A glycine in one β-strand of the target lay backbone to backbone with the binder, flanked by a hydrophobic patch and a cluster of basic side chains. The target was a (2Fe-2S) ferredoxin domain-containing protein from Brevundimonas, and its partner, which carried every mutation, was an 87-residue minibinder.

Target sequence: MSKTPKPFKVTKTRWNEVVLVCRKCSKKLDGGFGPDGDQTLKKALRRYLHAGKGRKADLAVLGADCFDVCPRNAVVAVNARRPEELLIVPAGADLFEVKARLGLDDGRRLKPALPPTDTGSDPVKTTS

Starting binder sequence: NNPYYERIINVFAVLLGERKMREVEIEPVAAEKNGATARFTLNGRTYEMTIQAEPDDDEDGSMMARFKVDGRTVFIIEFLRLIKAAQ

In silico complex, binder last:
Amino acid sequence: MSKTPKPFKVTKTRWNEVVLVCRKCSKKLDGGFGPDGDQTLKKALRRYLHAGKGRKADLAVLGADCFDVCPRNAVVAVNARRPEELLIVPAGADLFEVKARLGLDDGRRLKPALPPTDTGSDPVKTTS
Amino acid sequence: NNPYYERIINVFAVLLGERKMREVEIEPVAAEKNGATARFTLNGRTYEMTIQAEPDDDEDGSMMARFKVDGRTVFIIEFLRLIKAAQ
Repeated sequence: MSKTPKPFKVTKTRWNEVVLVCRKCSKKLDGGFGPDGDQTLKKALRRYLHAGKGRKADLAVLGADCFDVCPRNAVVAVNARRPEELLIVPAGADLFEVKARLGLDDGRRLKPALPPTDTGSDPVKTTS
Repeated sequence: NNPYYERIINVFAVLLGERKMREVEIEPVAAEKNGATARFTLNGRTYEMTIQAEPDDDEDGSMMARFKVDGRTVFIIEFLRLIKAAQ
């Protein structure tokens, strides 16, 4: 061990937007988004938002296992800044609406919540 | 130098918030061509994130995140709950 990497503190305050898309839901749905309905939500959102490119270089859309419950015909996504607000995104949803509901407008107001599909179970939402 | 590591730093900043981000020390754990792992310790627990390139047909920059607490893989919801409880 000739070298030990030093821990460092991050003092910059540059914030990213991070969207996490459930991989389990995405595999179960097997597509459902994009112009031909064959894209995952992650891929469709990355393209729509230009994530990781240009002025959106600090925006990330990542796959992750958000929780163990997947609604029918939909994919769960969450903005990491709002972890208590899991968004149920039905297949074919308007990506403009998804972006707004996730809170990714950089100062633009959002639209009301997307309606759930007919699963009968709503996402758990904590008021506080 | 490693773009995946920079991405982890930005994700940690989002998860912790600006104030807590200044209070922790981020340790690089691994840096590879197609991924990185970094961690921090907060109130005696070790929070670790790995970002990896996820191969996709024509999708450049597709990434996947994994989260660990004290060496155990967890869902993002649990990761966030534990961080929130430690603050």

All structures and binding outcomes here were predicted by computer rather than measured.

## Variant 1: Glu54

Aspartate in place of Glu54 shortened a loop side chain that formed salt bridges with target Arg23 and Lys42. With this mutation, the target was predicted to find the binder a far tighter partner, and the variant became the working design. Both bridges remained, and binder Asp56 gained one to target Lys27. The shorter acid may have drawn the loop closer to the basic cluster.

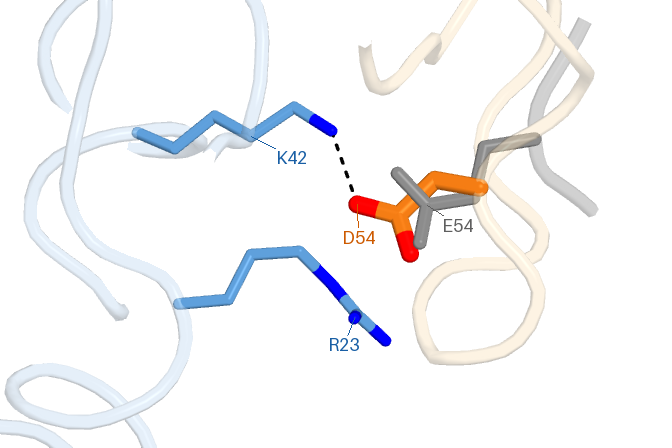
Aspartate (orange) in place of Glu54 (gray), with target Arg23 and Lys42 (blue). Throughout, dashed lines are the polar contacts of just the one model drawn; the description keeps to bonds found in a majority of the models.

## Variant 2: Phe75

Methionine went in place of Phe75, a loop residue lying against target Asp65, Cys66, Phe67 and Asp68. Predicted recognition of the target was about equal to that of the working design, which was retained. Methionine touched only Cys66 and Asp68, suggesting that the ring's broader contact was dispensable.

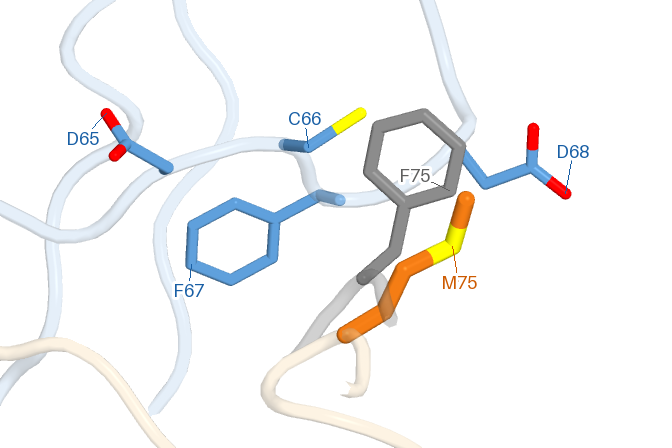
Methionine in place of Phe75, with target Asp65 to Asp68.

## Variant 3: Ile76

Leucine in place of Ile76 altered a third-helix residue that touched target Leu20 and Cys66 and shared a backbone hydrogen bond with Asp65. This form was predicted to perform better than the working design and replaced it. Those contacts persisted, while binder Asn10 gained one with target Trp15. Moving the branch away from the backbone may have suited the helix.

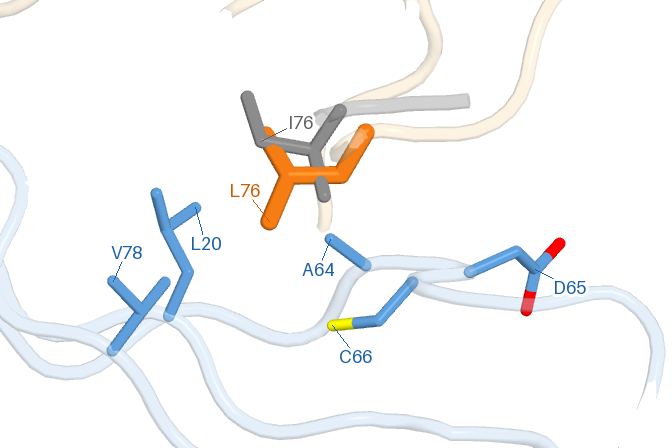
Leucine in place of Ile76, with target Leu20, Asp65 and Cys66.

## Variant 4: Asp60

Tyrosine went in place of Asp60, a loop residue whose backbone hydrogen-bonded to target Arg46. The target was expected to find this an essentially unchanged partner, and the mutation was set aside. The bond survived, presumably because it needed no particular side chain.

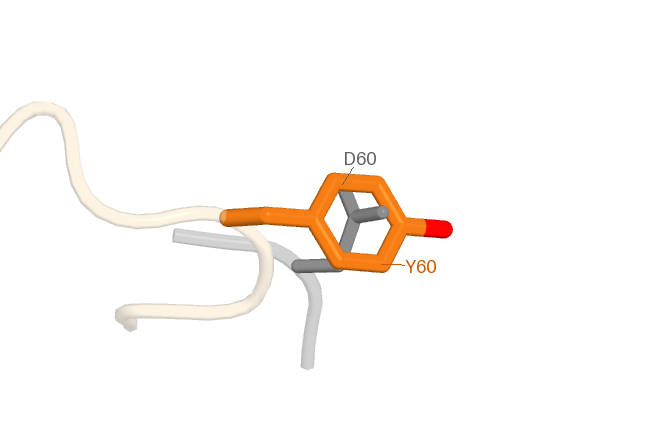
Tyrosine in place of Asp60, with no target residue near enough to show.

## Variant 5: Val11, Gly61 and Ser62

This variant combined tryptophan in place of Val11, tyrosine in place of Gly61 and tryptophan in place of Ser62. Val11, in the first helix, had touched target Trp15, while the loop residues had hydrogen-bonded to target Arg46 and Lys42, respectively. Predicted recognition was far poorer than in the working design. The binder could not be placed reliably. Crowding was a plausible cause, though no single mutation could be blamed.

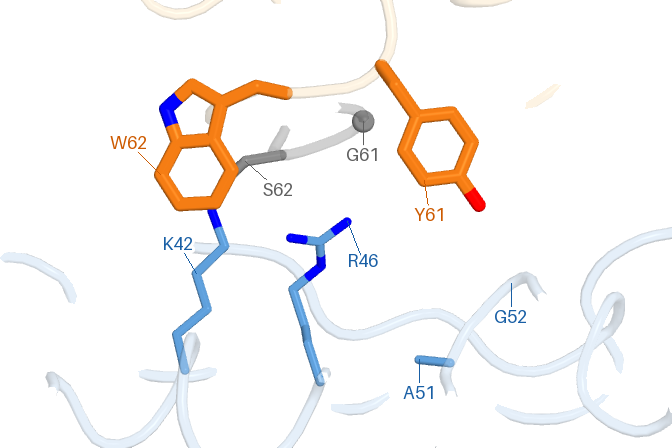
Tyrosine in place of Gly61 and tryptophan in place of Ser62, overlaid on the earlier pose beside target Lys42 and Arg46.

## Variant 6: Ile9

Tyrosine went in place of Ile9, a first-helix residue with no lasting target contact in the working design. The modelled performance of the two was on a par, so isoleucine stayed. Tyrosine reached target Phe8, apparently too peripheral a contact to matter.

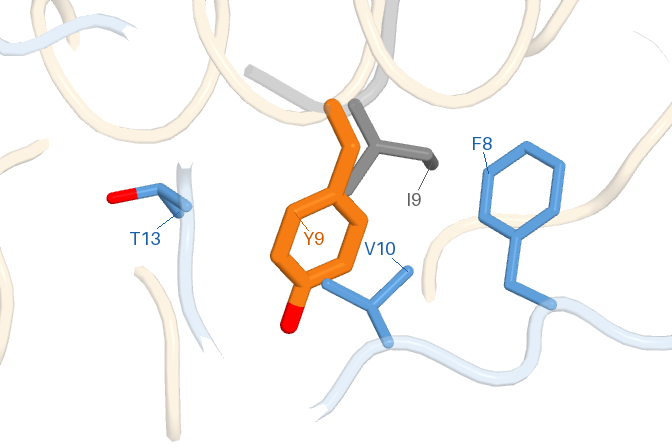
Tyrosine in place of Ile9, with target Phe8, Val10 and Thr13.

## Variant 7: Pro55

Threonine in place of Pro55 changed a loop residue that grazed target Arg23. The target was predicted to find this a looser partner. Threonine held no stable contact, although binder Asp58 gained a salt bridge to target Lys43. Proline's rigidity may have helped position the neighboring acids.

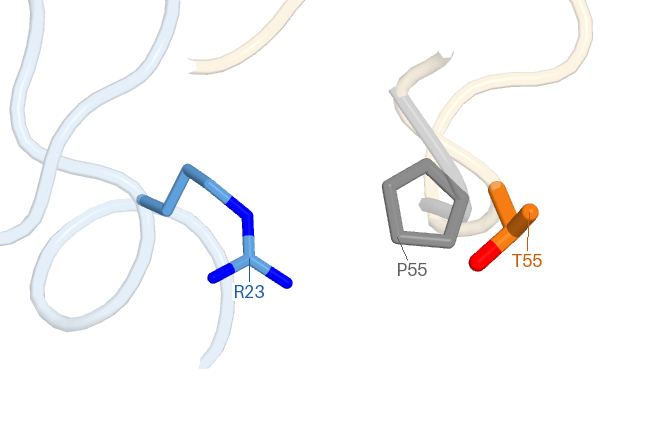
Threonine in place of Pro55, with target Arg23.

## Variant 8: Ala65

Glutamine went in place of Ala65, in the fourth strand, whose backbone paired with target Gly63. Computed recognition was far poorer than in the working design, and no dependable binding arrangement emerged. The longer side chain probably lacked room where the strands met.

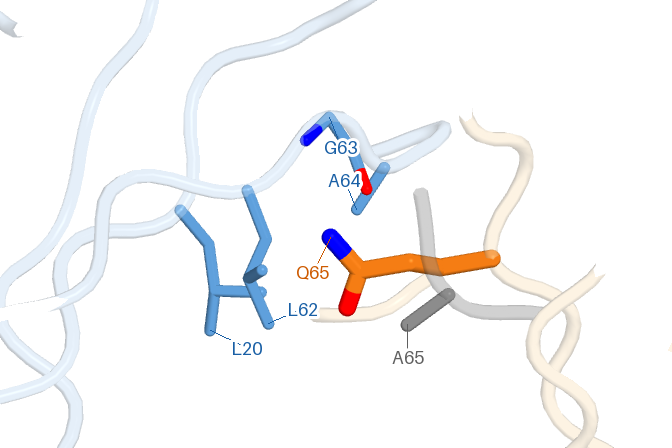
Glutamine in place of Ala65, overlaid on the earlier pose beside target Leu20 and Leu62 to Ala64.

## Variant 9: Asn10

Glycine in place of Asn10 removed a first-helix side chain resting against target Arg14 and Trp15. This form was predicted to perform on a par with the working design and was not kept. Glycine only brushed Trp15, so the lost packing seemed to count for little.

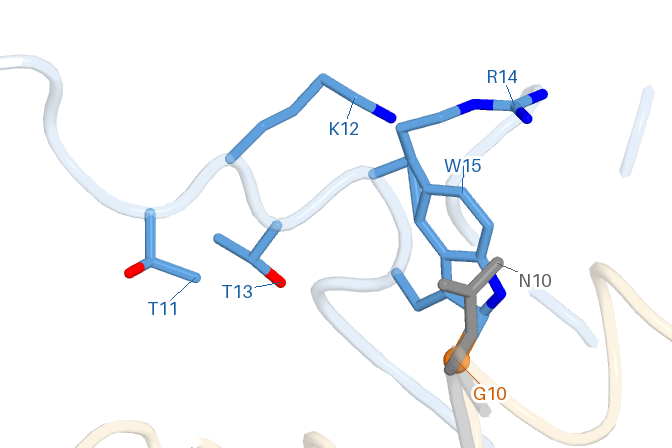
Glycine in place of Asn10, with target Arg14 and Trp15.

## Variant 10: Ser62

Isoleucine went in place of Ser62, the loop residue hydrogen-bonded to target Lys42. The target was expected to find this a far looser partner. Isoleucine lay against Lys42 and Arg46, but the serine's bond vanished, as did backbone bonds from binder Gly61 and Met63 to those residues. Nonpolar contact appeared a poor substitute for this polar network.

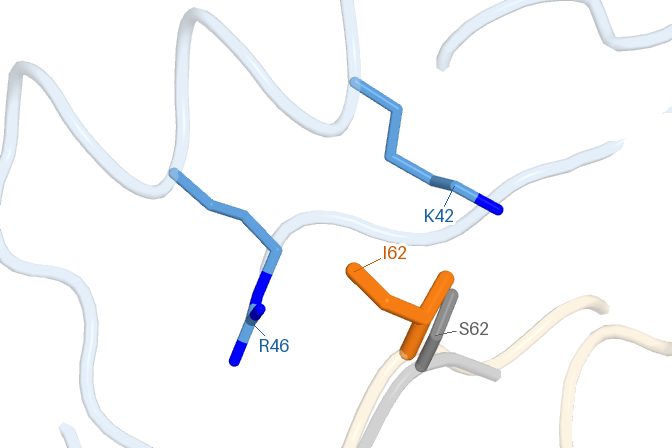
Isoleucine in place of Ser62, with target Lys42 and Arg46.

## Variant 11: Ile51

Phenylalanine in place of Ile51 enlarged a third-strand residue that just reached target Leu62. Predicted recognition was far poorer than in the working design. The ring made fuller contact with Leu62, but the binder shifted, suggesting that the bulk pushed it out of a better fit.

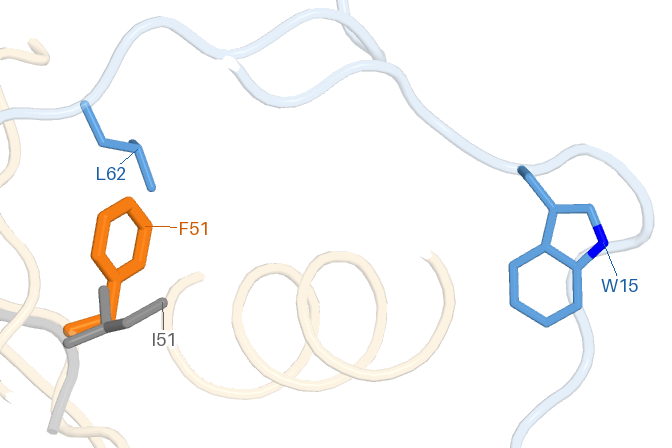
Phenylalanine in place of Ile51, with target Trp15 and Leu62.

## Variant 12: Asp60, Phe75 and Leu76

Tyrosine in place of Asp60 and methionine in place of Phe75 returned, alongside proline in place of Leu76. On the target, the aspartate's backbone had bonded to Arg46, the phenylalanine had covered Asp65 to Asp68, and the leucine had met Leu20, Asp65 and Cyst66's backbone region. This form was predicted to perform better, and all three mutations entered the working design.

Pro76 lost the backbone bond to target Asp65 but nestled against Asp65, Cys66 and Phe67. Binder Phe67 now reached target Leu20, and binder Ile77 reached target Val78. The other two mutations had been neutral in earlier backgrounds, hinting at repacking around proline, but proline was never tested alone.

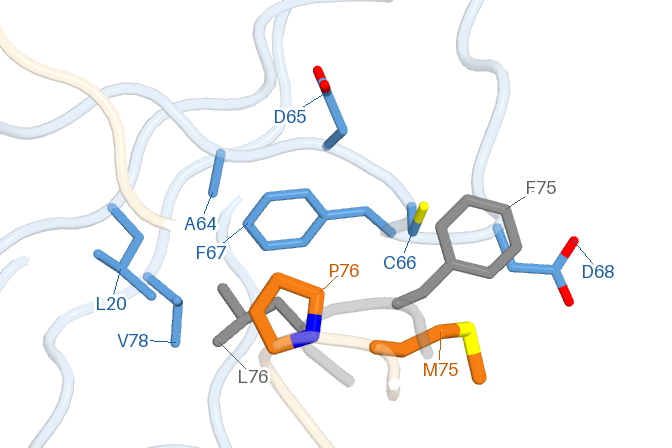
Proline in place of Leu76 and methionine in place of Phe75, with target Leu20, Ala64 to Asp68 and Val78.

## Variant 13: Asn10, Val11 and Gly61

Valine in place of Asn10 accompanied leucine in place of Val11 and tyrosine in place of Gly61. Asn10 by now lacked a steady contact, Val11 touched target Val18, and the Gly61 backbone bonded to target Arg46. The target was predicted to find this a looser partner. The helix positions' contacts were unchanged, while Tyr61 traded its bond for contact with target Lys53, a possible but unisolated cause.

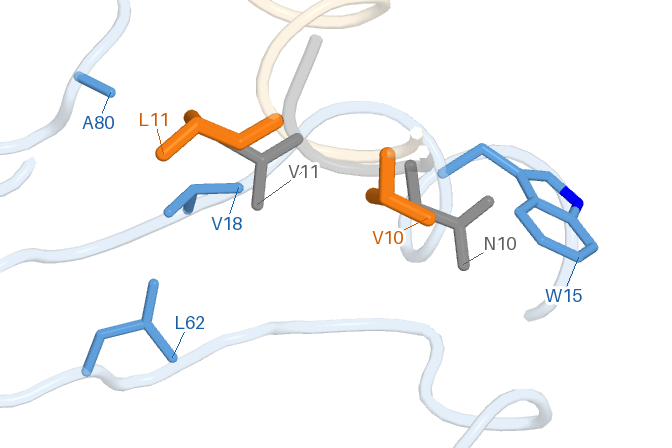
Valine in place of Asn10 and leucine in place of Val11, with target Trp15 and Val18.

## Variant 14: Gly61, Met75 and Ile77

This variant had tryptophan in place of Gly61, lysine in place of Met75 and phenylalanine in place of Ile77. On the target, the glycine had bonded to Arg46, the methionine had touched Cys66 and Asp68, and the third-helix isoleucine had sat among Phe67, Val78 and Leu86. Computed recognition was poorer than in the working design. Trp61 kept its backbone bond and Lys75 formed a salt bridge with target Asp68, but Phe77 left the hydrophobic cluster for target Pro83. That loss may have mattered, though the effects could not be separated.

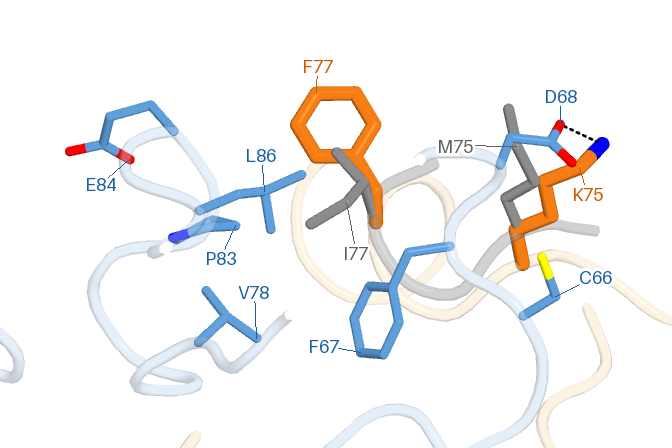
Lysine in place of Met75 and phenylalanine in place of Ile77, with target Phe67, Asp68, Val78 and Pro83.

## Variant 15: Met75

Asparagine went in place of Met75, which touched target Cys66 and Asp68. This form was expected to perform on a par with the working design, and methionine stayed. Asparagine hydrogen-bonded to target Asp68 and the backbone of Cys66 and Phe67, apparently an even exchange for nonpolar packing.

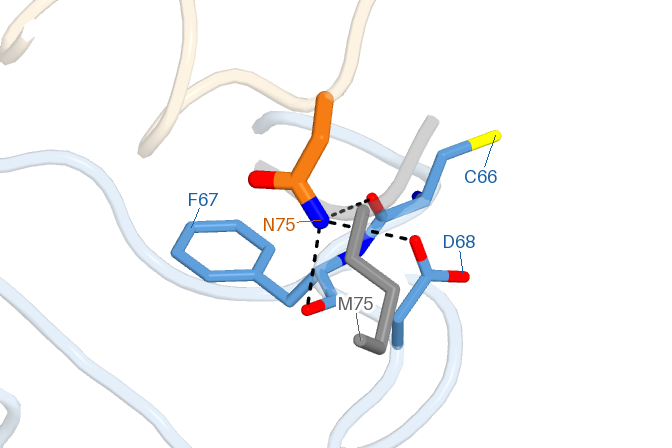
Asparagine in place of Met75, with target Cys66, Phe67 and Asp68.

## Variant 16: Glu59

Aspartate in place of Glu59 shortened a loop acid that touched target Lys43 and formed salt bridges with Arg46 and Arg47. The target was predicted to find this a largely unchanged partner, so glutamate remained. Aspartate bridged to Lys43 and Arg47, suggesting that this basic helix offered interchangeable partners.

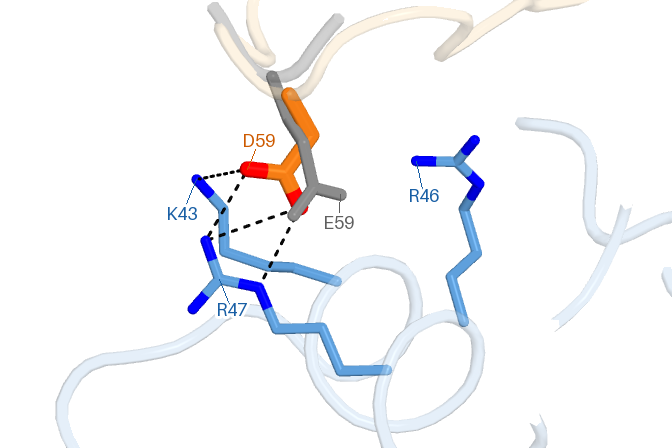
Aspartate in place of Glu59, with target Lys43, Arg46 and Arg47.

## Variant 17: Arg7

Asparagine went in place of Arg7, a first-helix residue lying against target Ala60. Modelled recognition was about equal to that of the working design, which was retained. Asparagine touched target Trp15 instead, and neither contact seemed decisive.

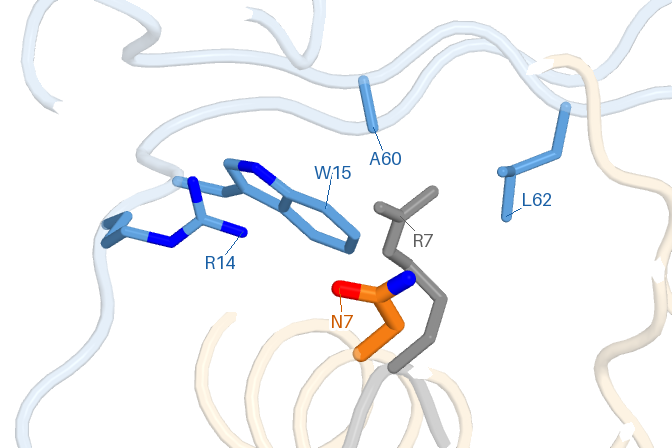
Asparagine in place of Arg7, with target Trp15 and Ala60.

## What the target favored

Variant 12 was the best overall, with predicted binding far better than at the start. It carried aspartate in place of Glu54, tyrosine in place of Asp60, methionine in place of Phe75 and proline in place of Ile76.

Final binder sequence: NNPYYERIINVFAVLLGERKMREVEIEPVAAEKNGATARFTLNGRTYEMTIQADPDDDEYGSMMARFKVDGRTVMPIEFLRLIKAAQ

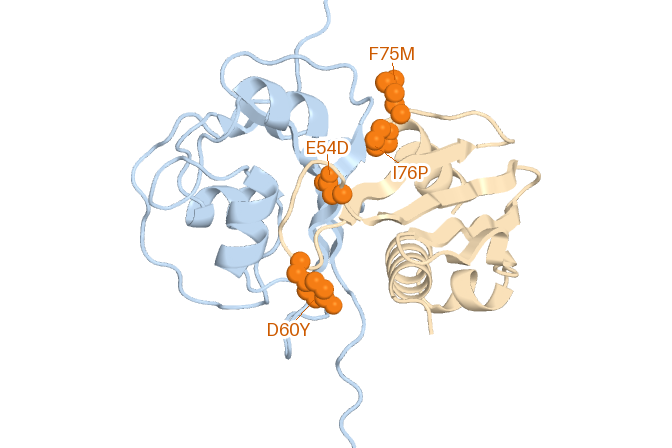
The final complex, with the target pale blue, the binder pale orange and side chains changed from the start as orange spheres.

The predictions favored an acidic binder loop facing the target's basic helices, with aspartate at 54, proline at 55, either acid at 59 and a hydrogen-bonding serine at 62. They also favored a small alanine at 65, where the binder's strand paired with target Gly63. In the best model, binder Phe67, Pro76 and Ile77 covered the hydrophobic surface around target Leu20, Phe67 and Val78.

Binder positions 7, 9, 10, 60 and 75 tolerated the single mutations tried. The predictions argued against extra bulk at 51, 62 and 65 and, less certainly, against aromatic residues at 61 and 77, which were tested only in combination.